The target is a secreted protein from Sphingomonadales, or possibly one domain of it, and the starting design is a 65-residue helical minibinder. Every structure and binding effect here is computed rather than measured.

Target sequence: MLITTLLLVAMAQSPSAAVDTTRAAFTKCLRDDMKKALEAKVEEAEYEMALKANCSTERAAFRAAVIALGRSGGDSEKVASEDADMQVEDYHANFTDKFKDYKSNNSMPGE

Starting design: GLSEAIERELRKIGGRSYPRALALLLNRLAAARAEYGPLSPEQIEAITEKTVAQVLYDEQKMIAA

Modelled complex:
Amino acid sequence: MLITTLLLVAMAQSPSAAVDTTRAAFTKCLRDDMKKALEAKVEEAEYEMALKANCSTERAAFRAAVIALGRSGGDSEKVASEDADMQVEDYHANFTDKFKDYKSNNSMPGE
Amino acid sequence: GLSEAIERELRKIGGRSYPRALALLLNRLAAARAEYGPLSPEQIEAITEKTVAQVLYDEQKMIAA
Repeated sequence: MLITTLLLVAMAQSPSAAVDTTRAAFTKCLRDDMKKALEAKVEEAEYEMALKANCSTERAAFRAAVIALGRSGGDSEKVASEDADMQVEDYHANFTDKFKDYKSNNSMPGE
Repeated sequence: GLSEAIERELRKIGGRSYPRALALLLNRLAAARAEYGPLSPEQIEAITEKTVAQVLYDEQKMIAA
């Protein structure tokens, strides 16, 4: 249901709106995943590897939306794909950094 | 000049997003040059501003995530 709805909304929206919608779903999944890993006391190196495997459906939808936006703006498929991969990698790095900071401070995201 | 205007816009971008912004800009300028021929200063500035605005928006969304 949610996965099908995400894809249908992305296909019906403007390219920029589809990026916003899929970004929100992807980052929510990443945040929930990070909270679980912090609660479970997962080690930093293990979290860094696991997060790249988790949220795969949401990551794919976000990646596809970013490519569609880049293509609509005149970017080649190669350029749009490279840009989307850079953005996904930046999110992975950002959450790895957040995890490290929360873990070192014995704190939790959210407030 | 022209490089000064591009530099001014790129300076708005944070360190992690700078390579992305530069790559996008160079490709978009090249594509525009291929389509329209030599670009006016106004065309270059518009493409640069639009690209930087996109990257800044994406960067703000990442920070808020």

The binder lies across a largely helical, aspartate-rich surface. Its loop residue Arg16 forms a salt bridge with target Asp97. On binder helix 2, Arg20 and Arg28 pair with target Asp83 and Asp75, while Leu24 rests on Asp83 and Asn27 on Val79.

On binder helix 3, Tyr57 hydrogen-bonds to target Asp20, Asp58 and Lys61 meet target Arg23, and Met62 lies against target Asp90, Tyr91 and Asn94. The binder's terminal Ala65 touches target Thr27 and Phe95, and its backbone hydrogen-bonds to Lys98.

Each trial mutates the template, meaning the best design so far. Mutations always refer to the binder.

## Trial 1

Problem: Is binding preserved in the A5P/I6E/L10I variant?

Solution: No, predicted binding is reduced. These helix 1 positions make no lasting target contact before or after, yet the binder docks differently. Proline may disturb the helix, or glutamate its packing, but neither is tested alone.

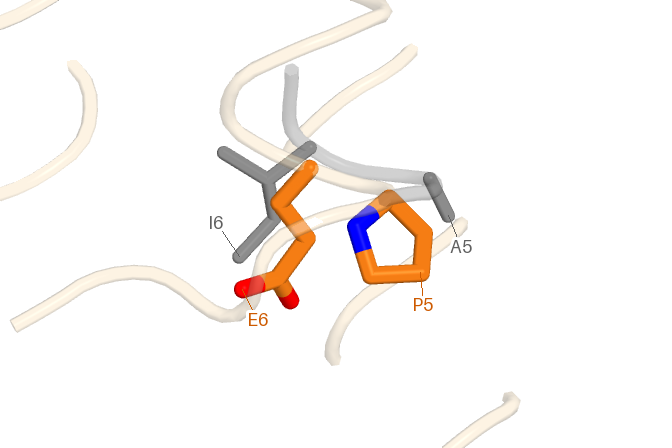
A5P/I6E, with the old binder overlaid on the new pose and no target residue nearby; close-ups show old side chains gray, new ones orange and target residues blue. Throughout, dashed lines are the polar contacts of just the one model drawn; the text goes by what most predictions agree on, which may be fewer bonds.

## Trial 2

Problem: Is P19F/L24V/R28K likely to make the binder stickier?

Solution: No, likely far less sticky. In the template's helix 2, Pro19 grazes target Met86, Leu24 leans on Asp83 and Arg28 pairs with Asp75. The variant has no reliable pose. Valine and lysine both shorten the reach, which may contribute.

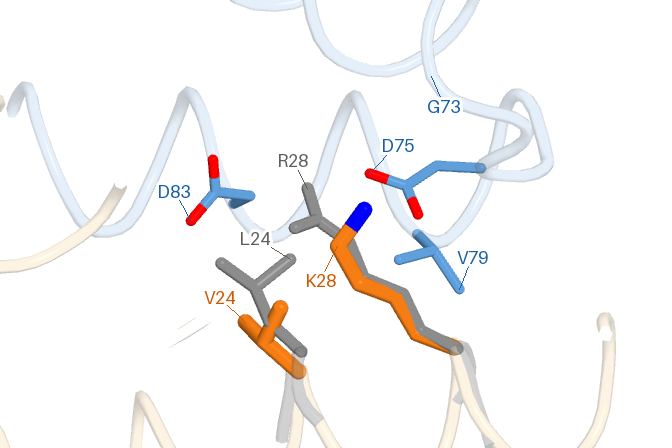
L24V/R28K overlaid on the template's pose, with target Asp75, Val79 and Asp83.

## Trial 3

Problem: If we make N27R/P38E/M62E, do we lose affinity?

Solution: Yes, predicted affinity falls sharply, and the placement becomes uncertain. Binder Pro38 lies in a loop off the interface, but Asn27 and Met62 both touch the target. Glutamate at 62 would bring negative charge beside target Asp90, one possible cause among the three.

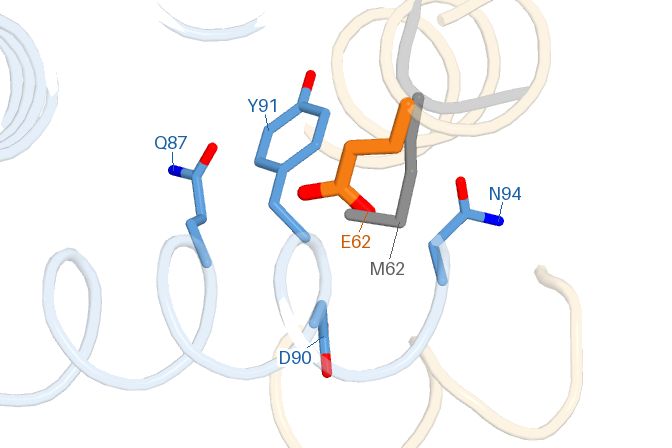
M62E overlaid on the template's pose, with target Gln87, Asp90, Tyr91 and Asn94.

## Trial 4

Problem: Is A23F bad news for binding?

Solution: Yes, modelled binding suffers badly. Binder Ala23, on helix 2, has no stable target contact, and with phenylalanine no convincing complex emerges. This template may not accommodate the ring.

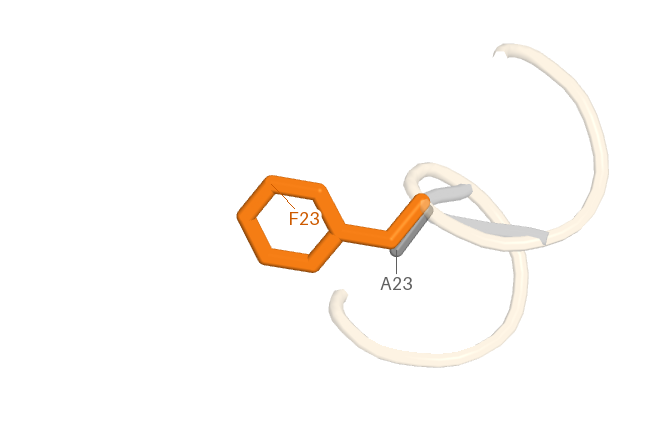
A23F overlaid on the template's pose, with no target residue close enough to draw.

## Trial 5

Problem: Is L24V an improvement over the template?

Solution: No, it is predicted to be a large step backward. Binder Leu24 sits against target Asp83, whereas valine only brushes Asp75 and Asp83, and the pose shifts. Leucine's extra length seems to help seat helix 2.

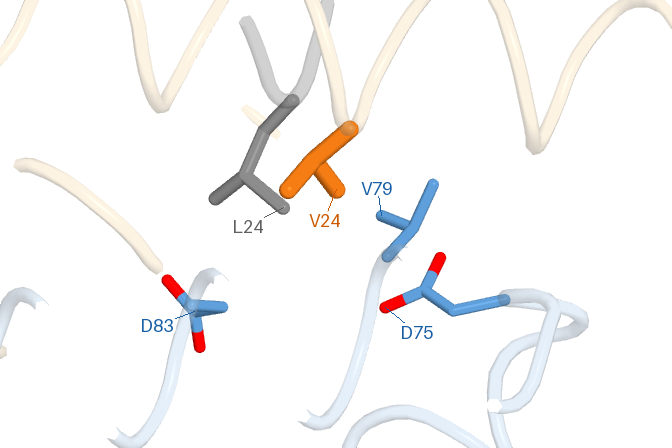
L24V with target Asp75, Val79 and Asp83.

## Trial 6

Problem: Is K61R a good idea or a bad one for binding?

Solution: A bad idea; computed binding drops steeply. Binder Lys61 lies along target Arg23, and the variant cannot be placed with confidence. The charge is unchanged, so arginine's broader tip may be the difficulty.

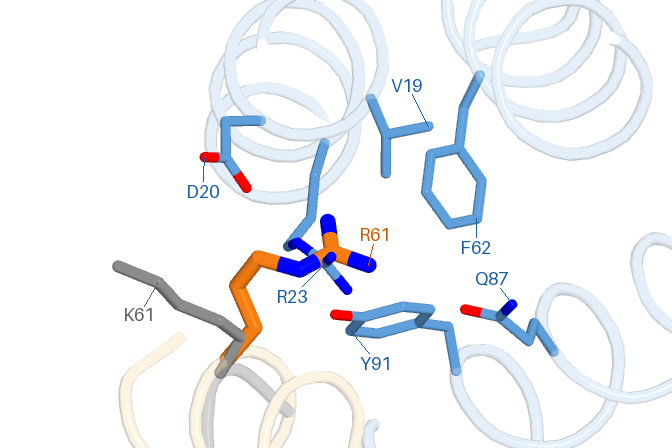
K61R overlaid on the template's pose, with target Asp20, Arg23, Gln87 and Tyr91.

## Trial 7

Problem: Does the Y57F variant preserve binding?

Solution: No, predicted binding is greatly reduced, with no dependable pose. Binder Tyr57 both touches and hydrogen-bonds to target Asp20. Phenylalanine keeps the ring without its hydroxyl, perhaps leaving a nonpolar group awkwardly against the carboxylate.

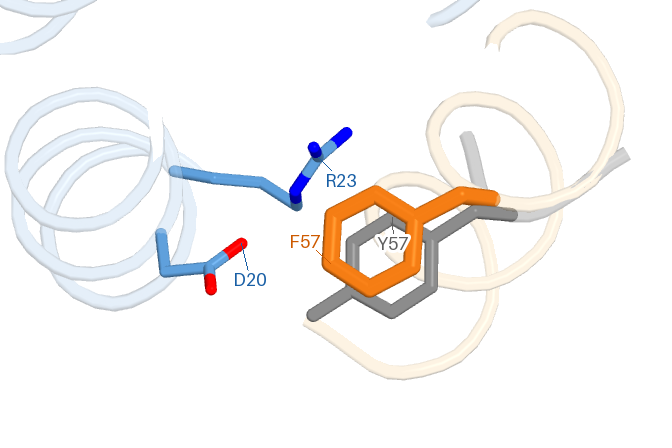
Y57F overlaid on the template's pose, with target Asp20 and Arg23.

## Trial 8

Problem: Should we expect E9R to make the binder stickier?

Solution: Yes, it is predicted to be stickier, and E9R joins the template. Neither side chain at this helix 1 position holds a target contact, so contacts do not explain the gain. Reversing the charge may suit the acidic surface from a distance, or steady the binder itself.

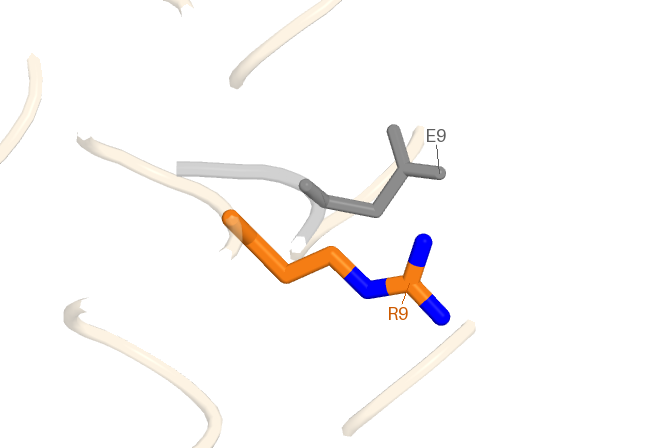
E9R, with no target residue close enough to draw.

## Trial 9

Problem: Do we lose affinity with P19R?

Solution: Yes, expected affinity falls a long way. Binder Pro19 skims target Met86, while arginine only grazes Asp75 in a different pose. The added charge finds no salt bridge in this template.

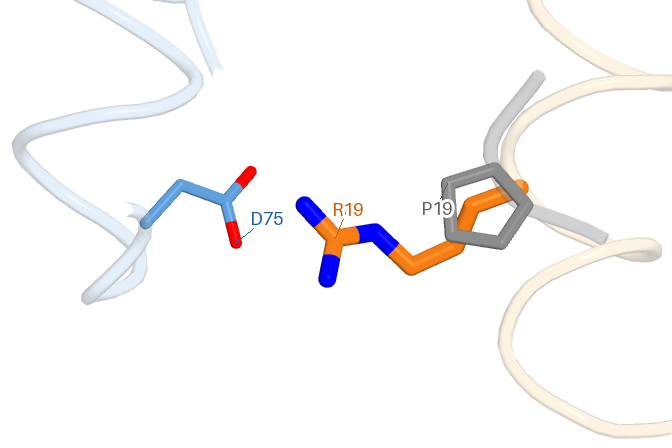
P19R with target Asp75, the old binder overlaid on the new pose.

## Trial 10

Problem: Does S17R/N27D/D58N spell trouble for binding?

Solution: Yes, predicted binding suffers heavily. Binder Arg17 bridges to target Asp90, which serine only brushed, and binder Arg20 also pairs with Asp90. However, binder Arg16 loses its packing against Asp90 and Ala93, and Arg20 its packing against Asp83.

Binder Asp27 still touches target Val79 but brings like charge near Glu82. Binder Asn58 trades the salt bridge with target Arg23 for a hydrogen bond and contact with Gln87. Together, these costs seem to outweigh the new bridges.

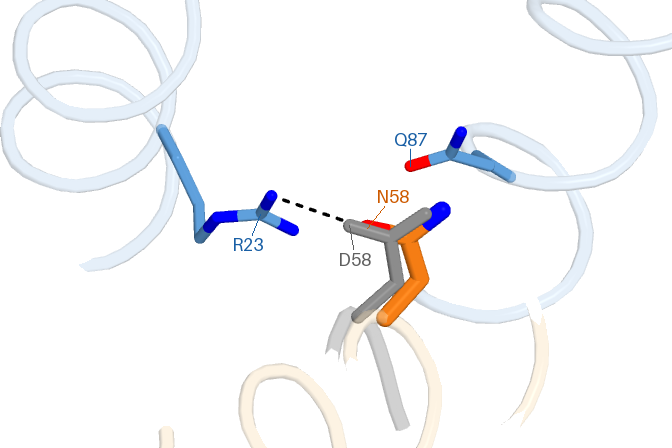
D58N with target Arg23 and Gln87.

## Trial 11

Problem: Does R16Y/R20L/N27F improve on the template?

Solution: No, it is a major step backward in the prediction, with no trustworthy pose. The mutations remove the arginines paired with target Asp97 and Asp83 and enlarge the residue facing Val79. Uncharged replacements probably suit those aspartates poorly, though the effects are not separated.

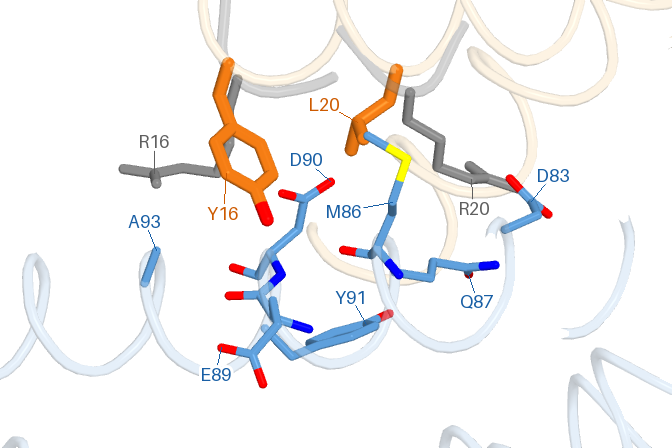
R16Y/R20L overlaid on the template's pose, with target Asp83, Met86, Gln87, Asp90 and Ala93.

## Trial 12

Problem: Is Y36D a good or bad move for binding?

Solution: A bad one; modelled binding plunges and the docking becomes uncertain. Binder Tyr36, on helix 2, has no persistent target contact, so the interface offers no explanation. Its ring may support the binder's own fold.

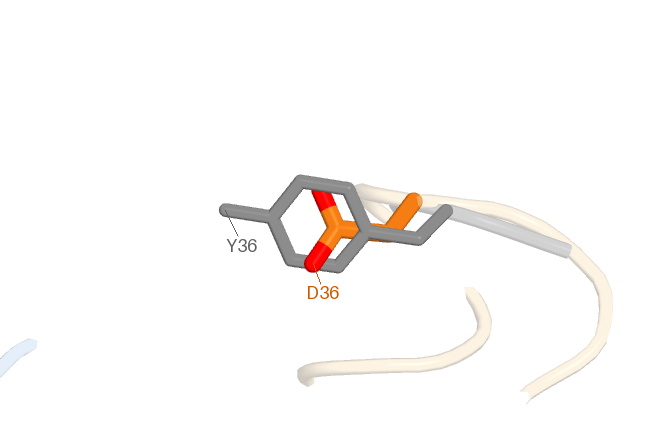
Y36D overlaid on the template's pose, with no target residue close enough to draw.

## Trial 13

Problem: Is binding preserved with R16W/Y57F/K61Q?

Solution: No, it is predicted to be much weaker, and no clear pose remains. Tryptophan cannot form the salt bridge to target Asp97, phenylalanine cannot hydrogen-bond to Asp20, and glutamine alters the residue against Arg23. Y57F was already costly alone, so the others' share is unknown.

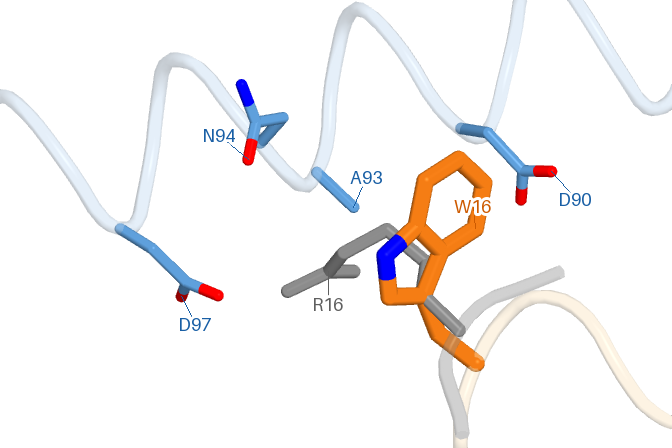
R16W overlaid on the template's pose, with target Asp90, Ala93, Asn94 and Asp97.

## Trial 14

Problem: Is Y57A likely to make the binder stickier?

Solution: No, binding is likely unchanged, and the template keeps Tyr57. Alanine gives up the contact with target Asp20, but binder Lys61 now forms a salt bridge there. Binder Ser17 also gains a hydrogen bond to target Asp90, and Arg16 reaches Asn94.

The tyrosine's hydrogen bond therefore seems replaceable. Alanine may leave room for lysine to step in, where phenylalanine would obstruct it.

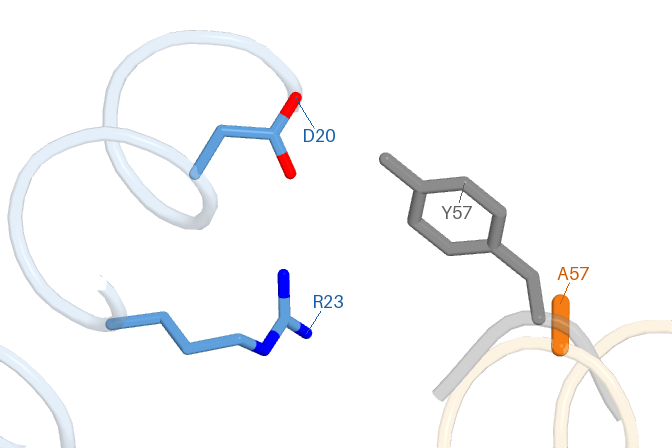
Y57A with target Asp20 and Arg23.

## Trial 15

Problem: If we make A23F now that the template carries Arg9, do we lose affinity?

Solution: Yes, computed affinity again falls sharply. Binder Ala23 now lightly touches target Met86, but the phenylalanine variant still lacks a reliable pose. Arg9 evidently does not help the ring fit.

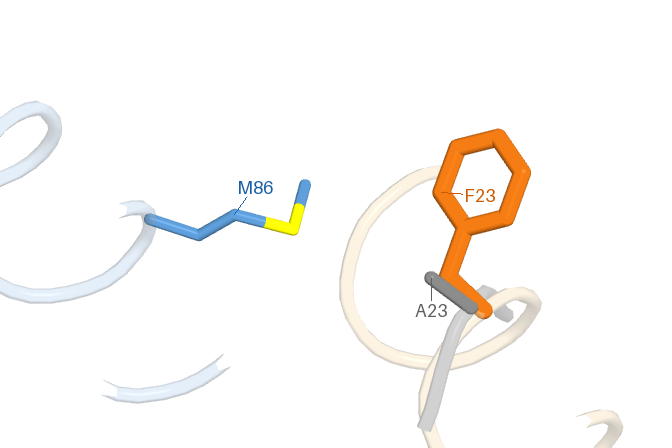
A23F overlaid on the template's pose, with target Met86.

## Trial 16

Problem: Is R16K/K61D/A65R bad news for binding?

Solution: Yes, predicted binding suffers severely. The binder docks differently, and all three positions lose their target partners: Asp90, Ala93 and Asp97 for position 16, Arg23 for 61, and Thr27, Phe95 and Lys98 for 65. Aspartate near target Asp20 or arginine near Lys98 could be repelled, but neither is isolated.

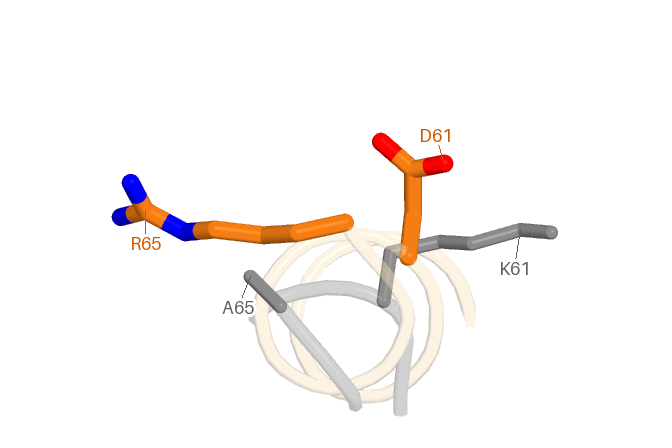
K61D/A65R, with the old binder overlaid on the new pose and no target residue close enough to draw.

## Trial 17

Problem: Is L10I/L22Q/A23F an improvement over the template?

Solution: Yes, a predicted improvement, and all three mutations carry forward. Where binder Ala23 only skimmed target Met86, Phe23 nestles against Val79, Glu82, Asp83 and Met86. Valine and methionine offer the ring a nonpolar patch amid the acids.

Binder positions 10 and 22 stay off the interface. Since A23F alone was costly twice, Ile10 or Gln22 may adjust the binder's packing so that the ring fits. The gain belongs to the combination.

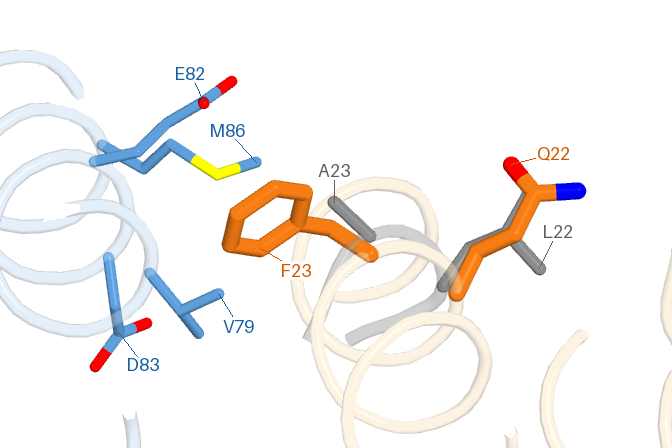
L22Q/A23F with target Val79, Glu82, Asp83 and Met86.

## Trial 18

Problem: On this template, is P19R a good idea or a bad one?

Solution: Neither, really; predicted binding holds steady, and Pro19 stays. Arginine rests on target Met86, which proline only grazed, and forms a salt bridge with Asp90, without net benefit. Binder Phe23 may now anchor the pose enough to tolerate a previously disruptive mutation.

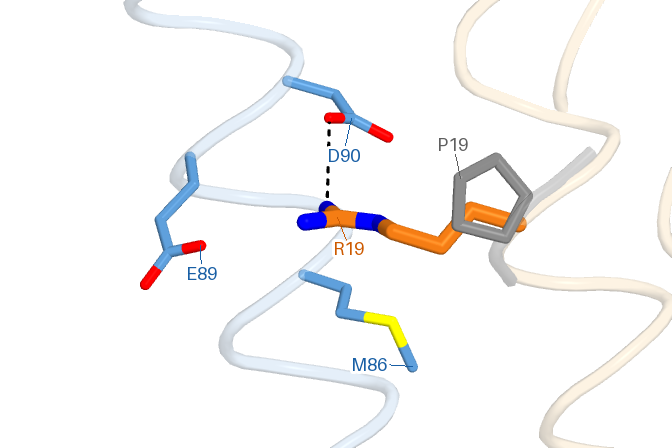
P19R with target Met86, Glu89 and Asp90.

## The final design

The best design overall is E9R/L10I/L22Q/A23F. It is predicted to bind far better than the start, with a confidently modelled interface.

Final sequence: GLSEAIERRIRKIGGRSYPRAQFLLLNRLAAARAEYGPLSPEQIEAITEKTVAQVLYDEQKMIAA

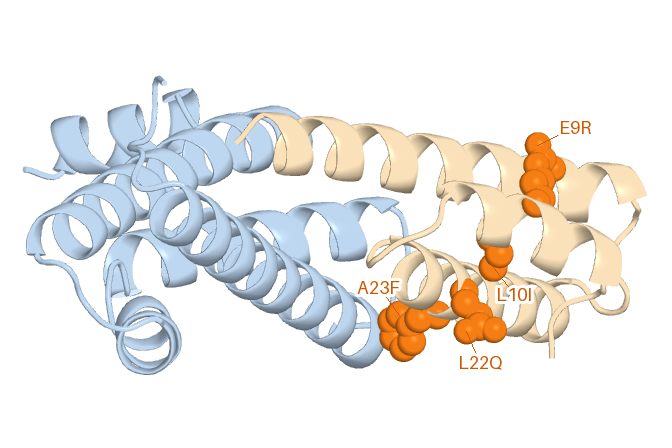
The final complex, with the target pale blue, the binder pale orange and side chains that differ from the start as orange spheres.

## What this target wants

The predictions favor arginines at binder positions 16, 20 and 28, facing target Asp97, Asp83 and Asp75, although these are only mutated in combinations. Between them, they favor leucine at 24, neutral Asn27 against target Val79, and phenylalanine at 23 on the Val79 and Met86 patch, accompanied by Ile10 and Gln22. Away from the interface, Arg9 is preferred and Tyr36 is worth keeping.

At the binder's other end, they favor Asp58 and Lys61 beside target Arg23, Met62 against Tyr91 and Asn94, and a small Ala65 by Thr27 and Phe95. Position 57 accepts tyrosine or alanine near target Asp20.

The models argue against seemingly mild swaps such as L24V, Y57F and K61R, against A23F alone and, more tentatively, against acidic side chains near target Glu82 or Asp90. Extra salt bridges to Asp90 bring no predicted gain in the variants tried.